The target is a ChsH2 rubredoxin-like zinc ribbon domain-containing protein from Bacillota, possibly a single domain of it: MENQNTIKTEDFWNPEHIVEKFWNGLAEGKVLARKCKECGAIEFPPHLACNECGYHETEWVELSGKGTLKSFVFTGILNARLELEDKGLKYVCGEVQLEEGPSINAVILGISKKKGREIEPKLPLPVKPVFYDMGRYTTLFFELDE

The starting design is a helical minibinder of 74 residues: GPEELLEAFYEAIDEIEKLSPEERKKGAEKLLRIATTLIDYFKKKSSKGDPDAMEVAFNLQQIQFELLYIYWQR

In silico complex, binder last:
């Protein structure tokens, strides 16, 4: 059995490996992204196709999951997909600017209409990750970092 | 244009569950490339003050997660 202090960074583009590690990461409370080796752009969720910068080699980076809620809307657009109202959850759909650069649109838990009116004039506000168990997989939601 | 691509994308999403597991994985991979393009477009449109574009981008981001899950499934 090989015993080396060498980090192997030879994982070349392999869509199945990327997707497996991404999902296993979320199940372990890790926010894993891919960083382009040439331009440094960080992609989350990781892309399975060629990088937009024309360079196709990327490497894993772990993100903190911390970010800033920049804006939000109340909408039911995802009820058919996530059944959030059936689960009794209060939420908004919001733009989250992650500390490491990527921006994602995400579910922000714990925001009733009353709370939304209270926080809207105070935006932007910090958020932290919620690794939410959907049963078949763990997904990434956020909540205000109060 | 991007709006026509979005409609074609939604139609393809509706059809993906009808595919065999192997075809579903290939379909998900193709659709993930399209999803990235559409998300970028609607995020930019949202940042220019189009509130409906934010909801579209949010829906596309969730579909992207679901496609990643479909690709992971056997």
């Amino acid at each position: 059995m090989e015993n080396q202090n060498t980090i192997k960074t030879e994982d070349f583009w392999n869509p199945e490996h990327i997707v497996e590690k991404f999902w296993n990461g979320l199940a372990e409370g890790k926010v894993l992204a891919r960083k382009c080796k040439e331009c440094g752009a960080i992609e989350f969720p990781p892309h399975l196709a060629c990088n937009e910068c024309g360079y196709h080699e990327t490497e894993w980076v772990e993100l903190s999951g911390k970010g800033t809620l920049k804006s939000f809307v109340f909408t039911g657009i995802l009820n058919a997909r996530l059944e959030l109202e059936d689960k009794g959850l209060k939420y908004v759909c919001g733009e989250v600017q992650l500390e490491e650069g990527p921006s994602i649109n995400a579910v922000i838990l714990g925001i009733s209409k009353k709370k939304g009116r209270e926080i809207e004039p105070k935006l932007p506000l910090p958020v932290k990750p919620v690794f939410y168990d959907m049963g078949r997989y763990t997904t990434l939601f956020f909540e205000l970092d109060e | 244009g991007p709006e026509e691509l979005l409609e074609a994308f939604y139609e393809a999403i509706d059809e993906i569950e009808k595919l065999s597991p192997e075809e579903r994985k290939k379909g998900a991979e193709k659709l993930l490339r399209i999803a990235t393009t559409l998300i970028d477009y609607f995020k930019k449109k949202s940042s220019k003050g189009d509130p409906d574009a934010m909801e579209v981008a949010f829906n596309l981001q969730q579909i992207q997660f679901e496609l990643l899950y479909i690709y992971w499934q056997r």

The target's site includes a helical stretch from P15 to L26, loop residues F44 to N51, and strands carrying V73, C93, E95 and S103 to A106. Further loops supply T75, I77, L78, R136 and Y137, and a helix supplies R81 and L82. The binder meets this surface with helices 2 and 3.

All structures and binding effects described here are inferred by computation, not observed in experiments. Every change is in the binder, and each mutant is compared with the parent sequence, meaning the best design so far.

Q: What does K25->T in helix 2 do?

A: Predicted binding is greatly reduced. K25 lies against the target's E16 and forms a salt bridge with it. Threonine is short and neutral, so losing that charge pair is a plausible cause, although the mutant cannot be placed reliably on the target.

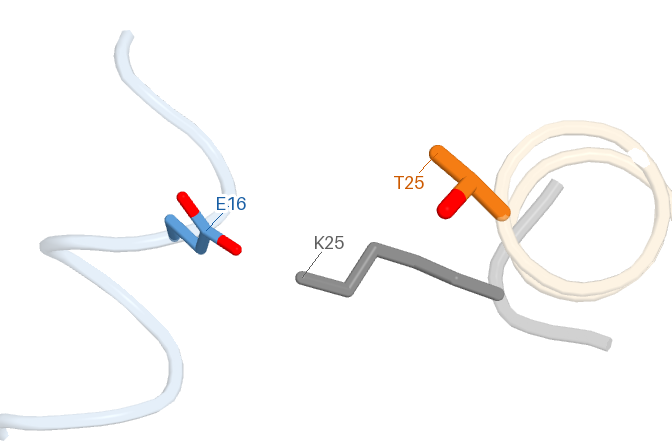
K25->T near target E16, with the mutant laid onto the parent's pose (old side chain gray, new one orange, target residues blue). Here and below, any dashes link polar atoms that lie close in one sampled model; the discussion ignores those that don't recur across predictions.

Q: How does K43->A, also in helix 2, fare?

A: It ranks far worse. K43 hydrogen bonds to the backbone of target S103, whereas alanine makes no lasting contact. Binder Q62 also loses touch with target R81. Position 43 appears to need a donor long enough to reach the strand.

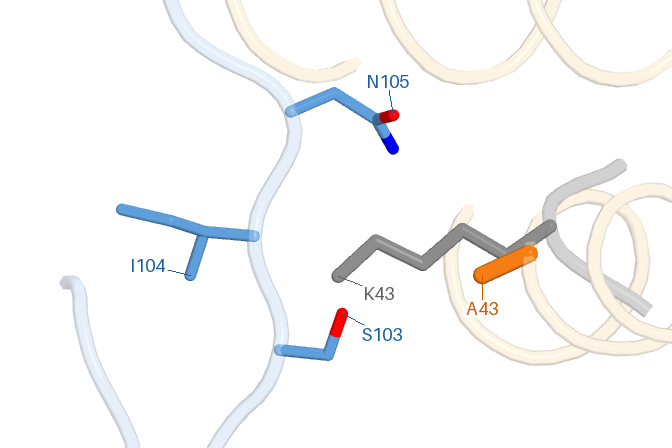
K43->A with target S103, I104 and N105.

Q: What follows from K43->H + W72->R?

A: The calculation strongly disfavors the pair and finds no dependable binding mode. Histidine has less reach than the lysine that bonds to target S103. In helix 3, arginine replaces a broad ring resting on target V19, E20 and W23. Either change could be responsible.

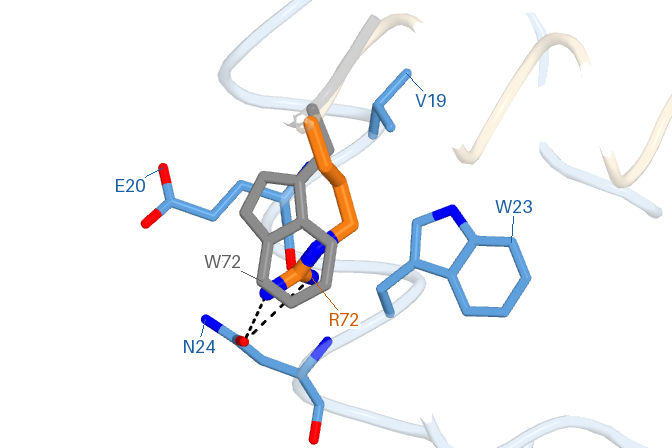
W72->R with target V19, E20, W23 and N24.

Q: How does E55->R + L68->Q in helix 3 compare?

A: Predicted binding is sharply reduced, and the complex is uncertain. E55 hydrogen bonds to target T75, while L68 nestles among target F22, W23, P45 and L48. The mutant reverses a charge and brings an amide to a hydrophobic patch, and this pairing cannot separate the effects.

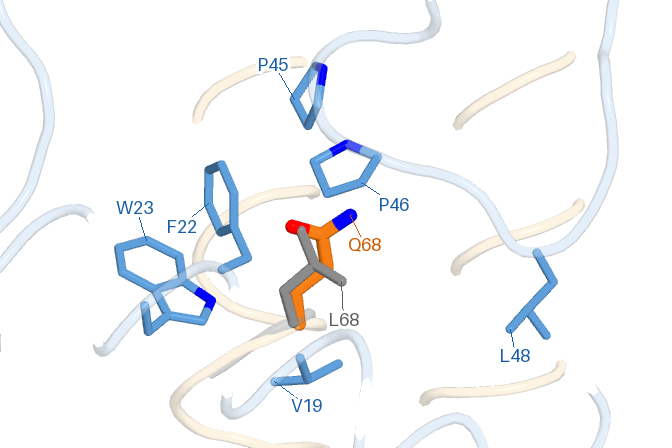
L68->Q with target F22, W23, P45 and L48.

Q: What is the effect of M54->H + F65->Y in helix 3?

A: The mutant ranks worse. H54 keeps methionine's contact with target V73 and adds C93 and G94. Y65 stays on target F22 and P45 but trades F44 for W23. Meanwhile, binder E55 and N59 let go of target T75 and I77, which may outweigh the gains. Neither change is tested alone.

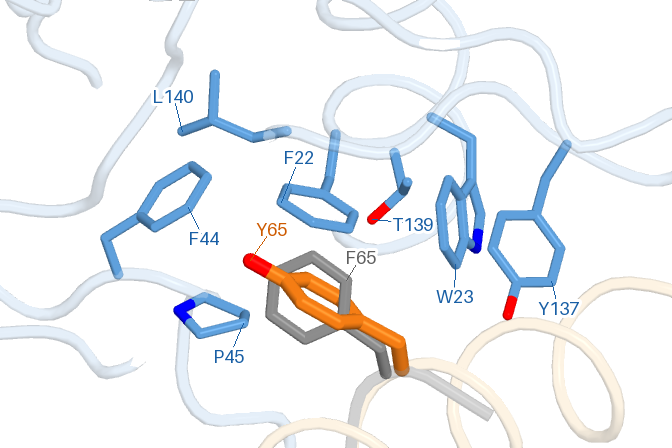
F65->Y with target F22, W23, F44 and P45.

Q: What happens with F58->L + Q64->N in helix 3?

A: It ranks far below the parent sequence, with no trustworthy placement. F58 lies on target C93 and N105, and Q64 on target P45. Both replacements are smaller and might loosen the packing, but the cost cannot be assigned to either.

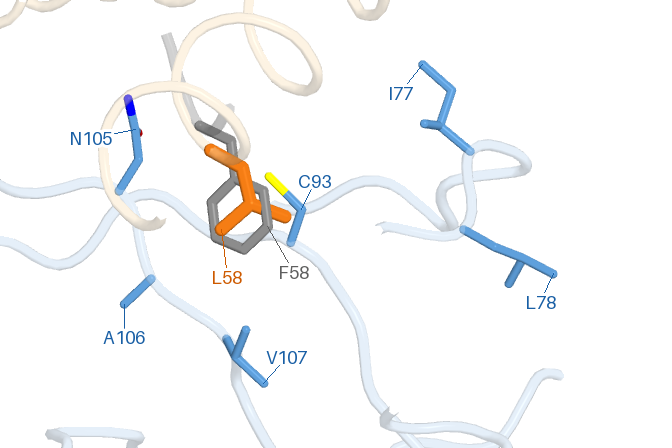
F58->L with target I77, C93, N105 and A106.

Q: What does L68->Q do on its own?

A: Predicted binding is again greatly reduced, with no settled pose. This change is therefore enough to account for the earlier result with E55->R, whose own effect remains unknown. The patch around target F22, W23 and P45 probably offers little to repay an amide for leaving water.

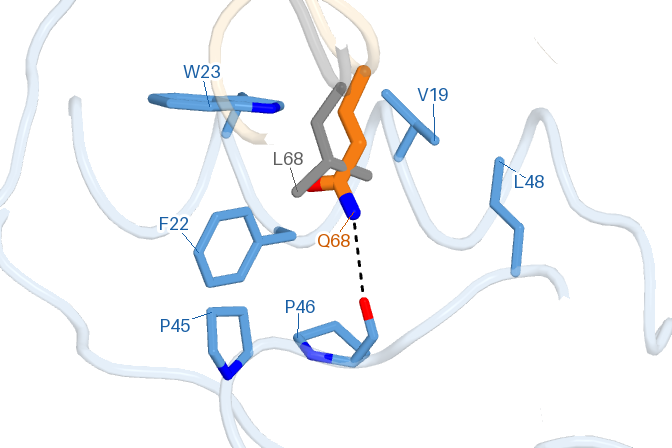
L68->Q with target V19, F22, W23 and P45.

Q: How is E55->W + Y71->F in helix 3 ranked?

A: Far worse. W55 spreads over target V73 to G76, L78, N79 and C93 but lacks glutamate's hydrogen bond to T75. F71 keeps target V19 and L48 and loses P15 and E16. Binder N59 and Q62 slip off target I77, L78 and R81, while binder Q64 gains a hydrogen bond to target H47. The bulky tryptophan may displace its neighbors, though it is not tested separately.

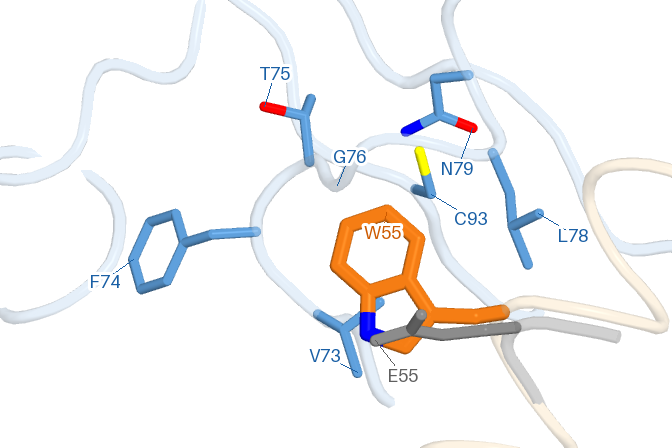
E55->W with target V73, T75, G76 and L78.

Q: What comes of I13->F + E66->K, in helices 1 and 3?

A: The calculation disfavors it. F13 rests on target R81, which isoleucine only grazes. K66 gives up glutamate's salt bridge to R81 and pairs with target E83, while binder D14 takes up R81. Binder contacts to target T75, I77 and L78 are lost, so the new charge pairs may come at the expense of the fit along that loop.

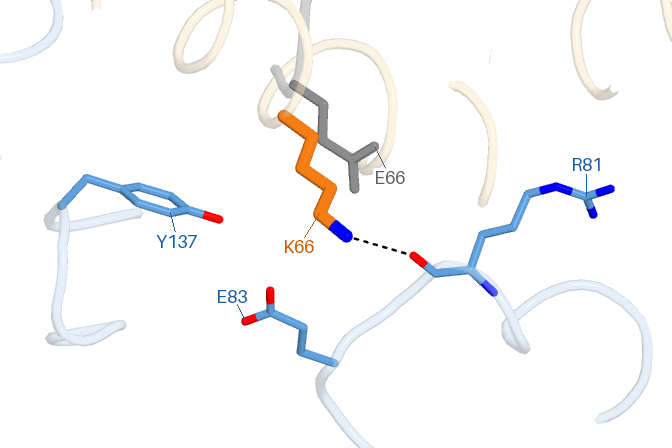
E66->K with target R81, E83 and Y137.

Q: How does Q62->M in helix 3 perform?

A: Predicted binding is reduced. Q62 touches target L78, R81 and L82, but methionine retains only L78. An amide may suit this partly charged surface better than a nonpolar chain of similar size.

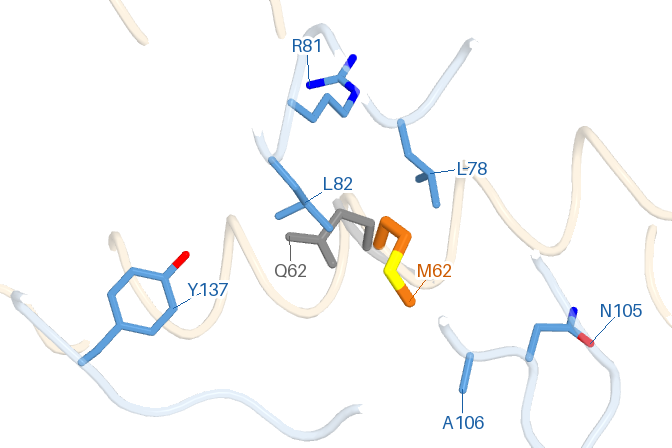
Q62->M with target L78, R81 and L82.

Q: What does Y71->M in helix 3 do?

A: Predicted binding is improved, and this mutant becomes the parent sequence. Tyrosine touches target P15, E16, V19 and L48, whereas methionine touches only V19, and binder E29 now settles against target P15. A flexible chain may let helix 2 seat better, but the contacts alone do not explain the gain.

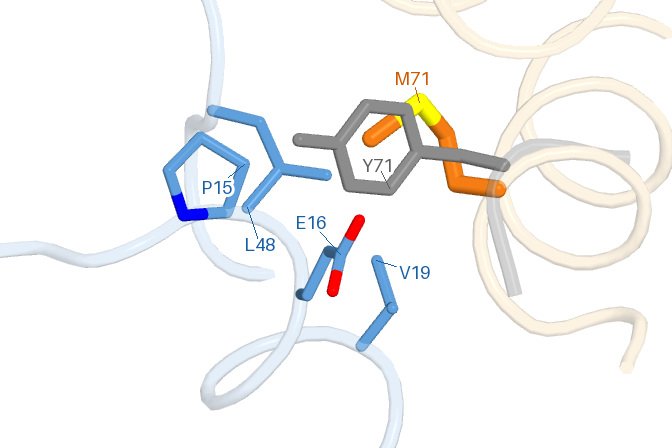
Y71->M with target P15, E16, V19 and L48.

Q: How does S47->R + F58->L, in helices 2 and 3, compare?

A: It ranks better, and both changes join Y71->M in the parent sequence. S47 has no regular partner, but arginine forms a salt bridge with target E95 and a hydrogen bond to S103. L58 keeps target C93 and N105, exchanging V73 and G94 for I77. The new polar links are an attractive explanation, though neither change is isolated. Leucine is evidently acceptable here, casting suspicion on Q64->N in the earlier pair, albeit in a different background.

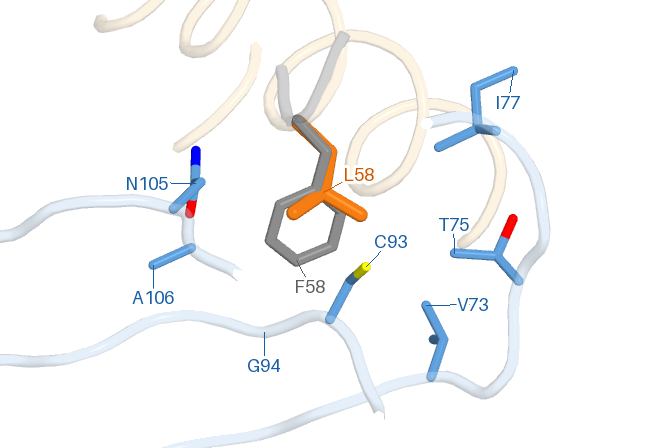
F58->L with target V73, I77, C93 and N105.

Q: What is the result of Q62->E + Y69->F in helix 3?

A: Predicted binding is greatly reduced. E62 hydrogen bonds to the backbone of target A80 but leaves L78, R81 and L82. Lacking tyrosine's hydroxyl, F69 keeps target Y137 and loses W23 and R136. Binder F65 also leaves target I104. Packing thins at both changed positions, so either could contribute.

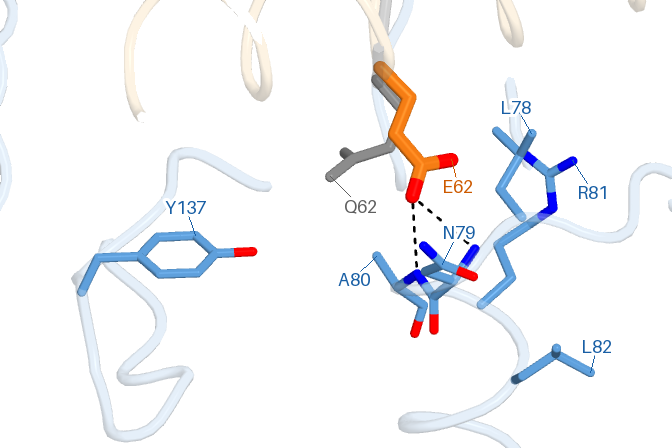
Q62->E with target L78, A80, R81 and L82.

Q: How does I39->V + Y69->H, in helices 2 and 3, fare?

A: The calculation strongly disfavors it. I39 has no stable target contact, and valine merely brushes target N105. H69 holds target W23 and Y137 but loses R136. Despite small gains elsewhere, binder K43 loses a hydrogen bond to target S103, and binder Q61 and F65 leave target I104. Both replacements of Y69 lose R136, hinting that tyrosine's reach matters, but each comes with another change.

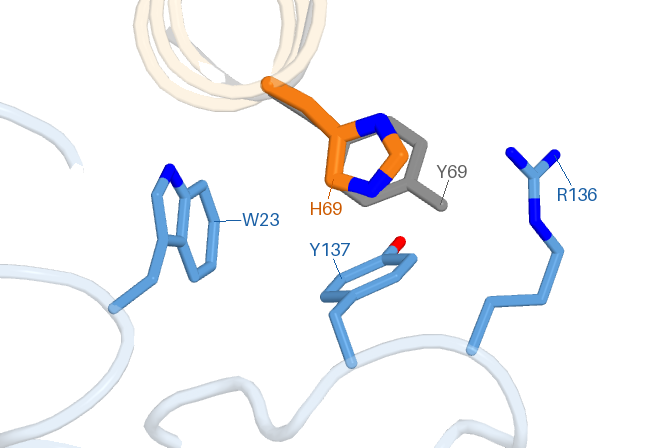
Y69->H with target W23, R136 and Y137.

Q: What does M54->L in helix 3 do?

A: Predicted binding is essentially unchanged, and the parent sequence keeps methionine. M54 now touches target S71, V73 and G94, while leucine touches only V73. The other contacts seem to add little.

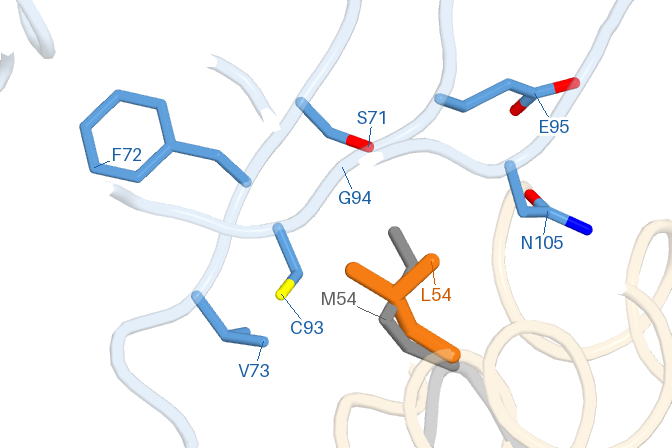
M54->L with target S71, V73 and G94.

Q: What about E29->D in helix 2?

A: It ranks far worse. E29 lies against target P15 and L48, and the shorter aspartate keeps only L48. Binder L58 and F65 also lose target I77 and I104. Since the charge is the same, length probably matters, perhaps by setting how the helices sit.

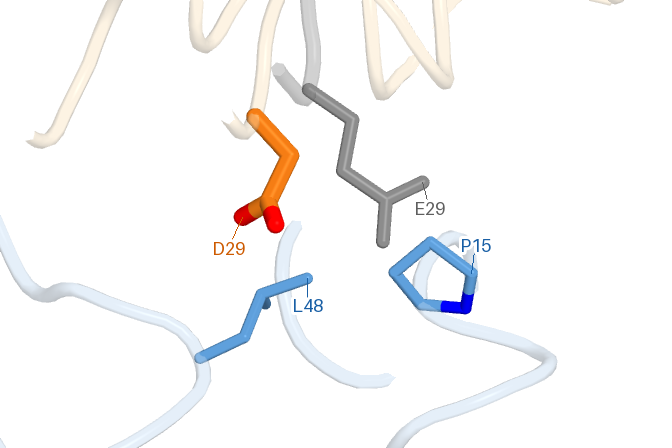
E29->D with target P15 and L48.

Q: How does L68->V in helix 3 rank?

A: Far worse, and its position on the target is unresolved. L68 fits against target F22, W23 and P45, and its backbone hydrogen bonds to W23. Valine is hydrophobic too, but shorter and less suited to a helix. Together with the glutamine result, this suggests that both shape and nonpolar character count.

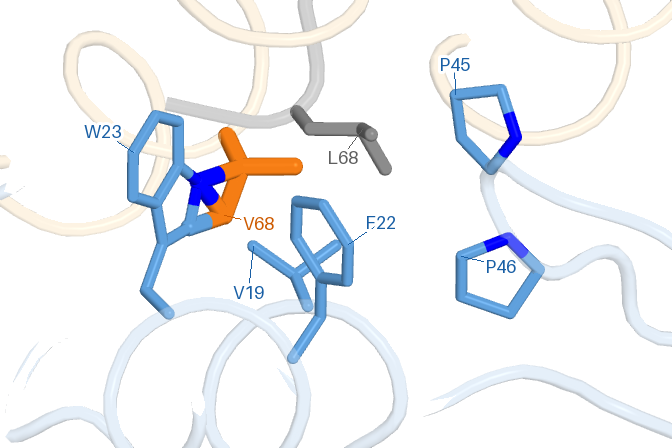
L68->V with target F22, W23 and P45.

Q: What is the effect of W72->E in helix 3?

A: Predicted binding is sharply reduced, and no convincing complex emerges. Glutamate removes the ring covering target V19, E20 and W23 and may be repelled by E20. The earlier mutant containing W72->R also ranks far worse, which is consistent with a need for the ring itself.

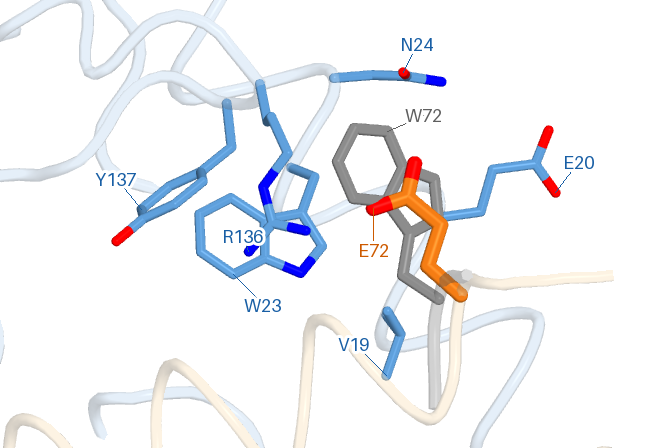
W72->E with target V19, E20 and W23.

Q: What does K43->R in helix 2 do?

A: The calculation favors it, and the change is kept. In the parent sequence, K43 hydrogen bonds to target S103 and lies against N105. Arginine preserves the bond to the S103 backbone, rests on E95 and S103, and hydrogen bonds to N105. Its long chain and branched donor group probably span these strands better, fitting the poor results of the alanine and histidine mutants.

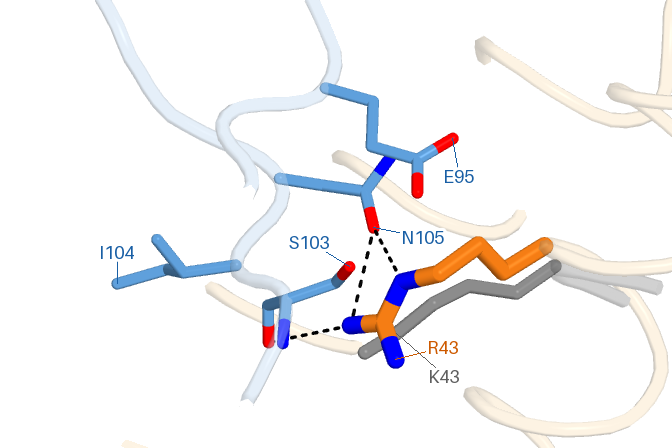
K43->R with target E95, S103, I104 and N105.

The best design carries K43->R + S47->R + F58->L + Y71->M, ranks far better than the start and has a confidently predicted interface: GPEELLEAFYEAIDEIEKLSPEERKKGAEKLLRIATTLIDYFRKKSRKGDPDAMEVALNLQQIQFELLYIMWQR

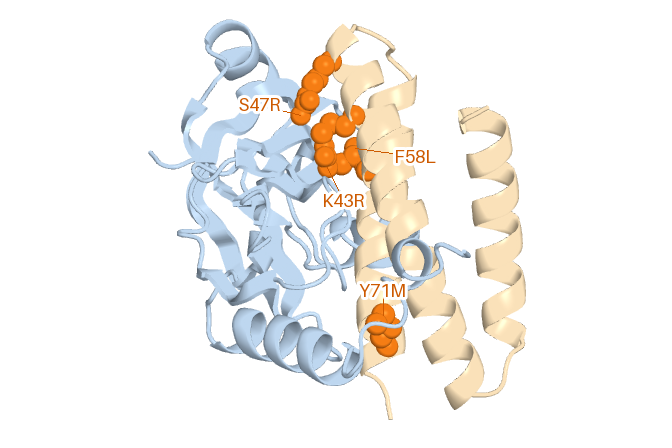
The final complex, with the target pale blue, the binder pale orange and side chains that differ from the start as orange spheres.

For this target, the predictions favor hydrophobic packing from helix 3 around target V19, F22, W23 and P45, with leucine at binder position 68, tryptophan at 72 and methionine over tyrosine at 71. Binder Q62 suits target L78, R81 and L82. Support for keeping binder F65, Y69, E55 and E66 is less direct, coming from paired changes. Position 54 accepts methionine or leucine, and leucine at 58 is compatible with the best design.

From helix 2, the predictions favor long polar side chains: lysine at 25 for target E16, glutamate at 29 against target P15 and L48, and arginine at 43, and probably 47, for target E95 and S103. They disfavor shortening positions 25, 29 or 43, placing a polar or smaller residue at 68, and replacing the ring at 72 with a charge. Added contacts are no guarantee of better predicted binding, particularly when the hold on target T75 to L78 is lost.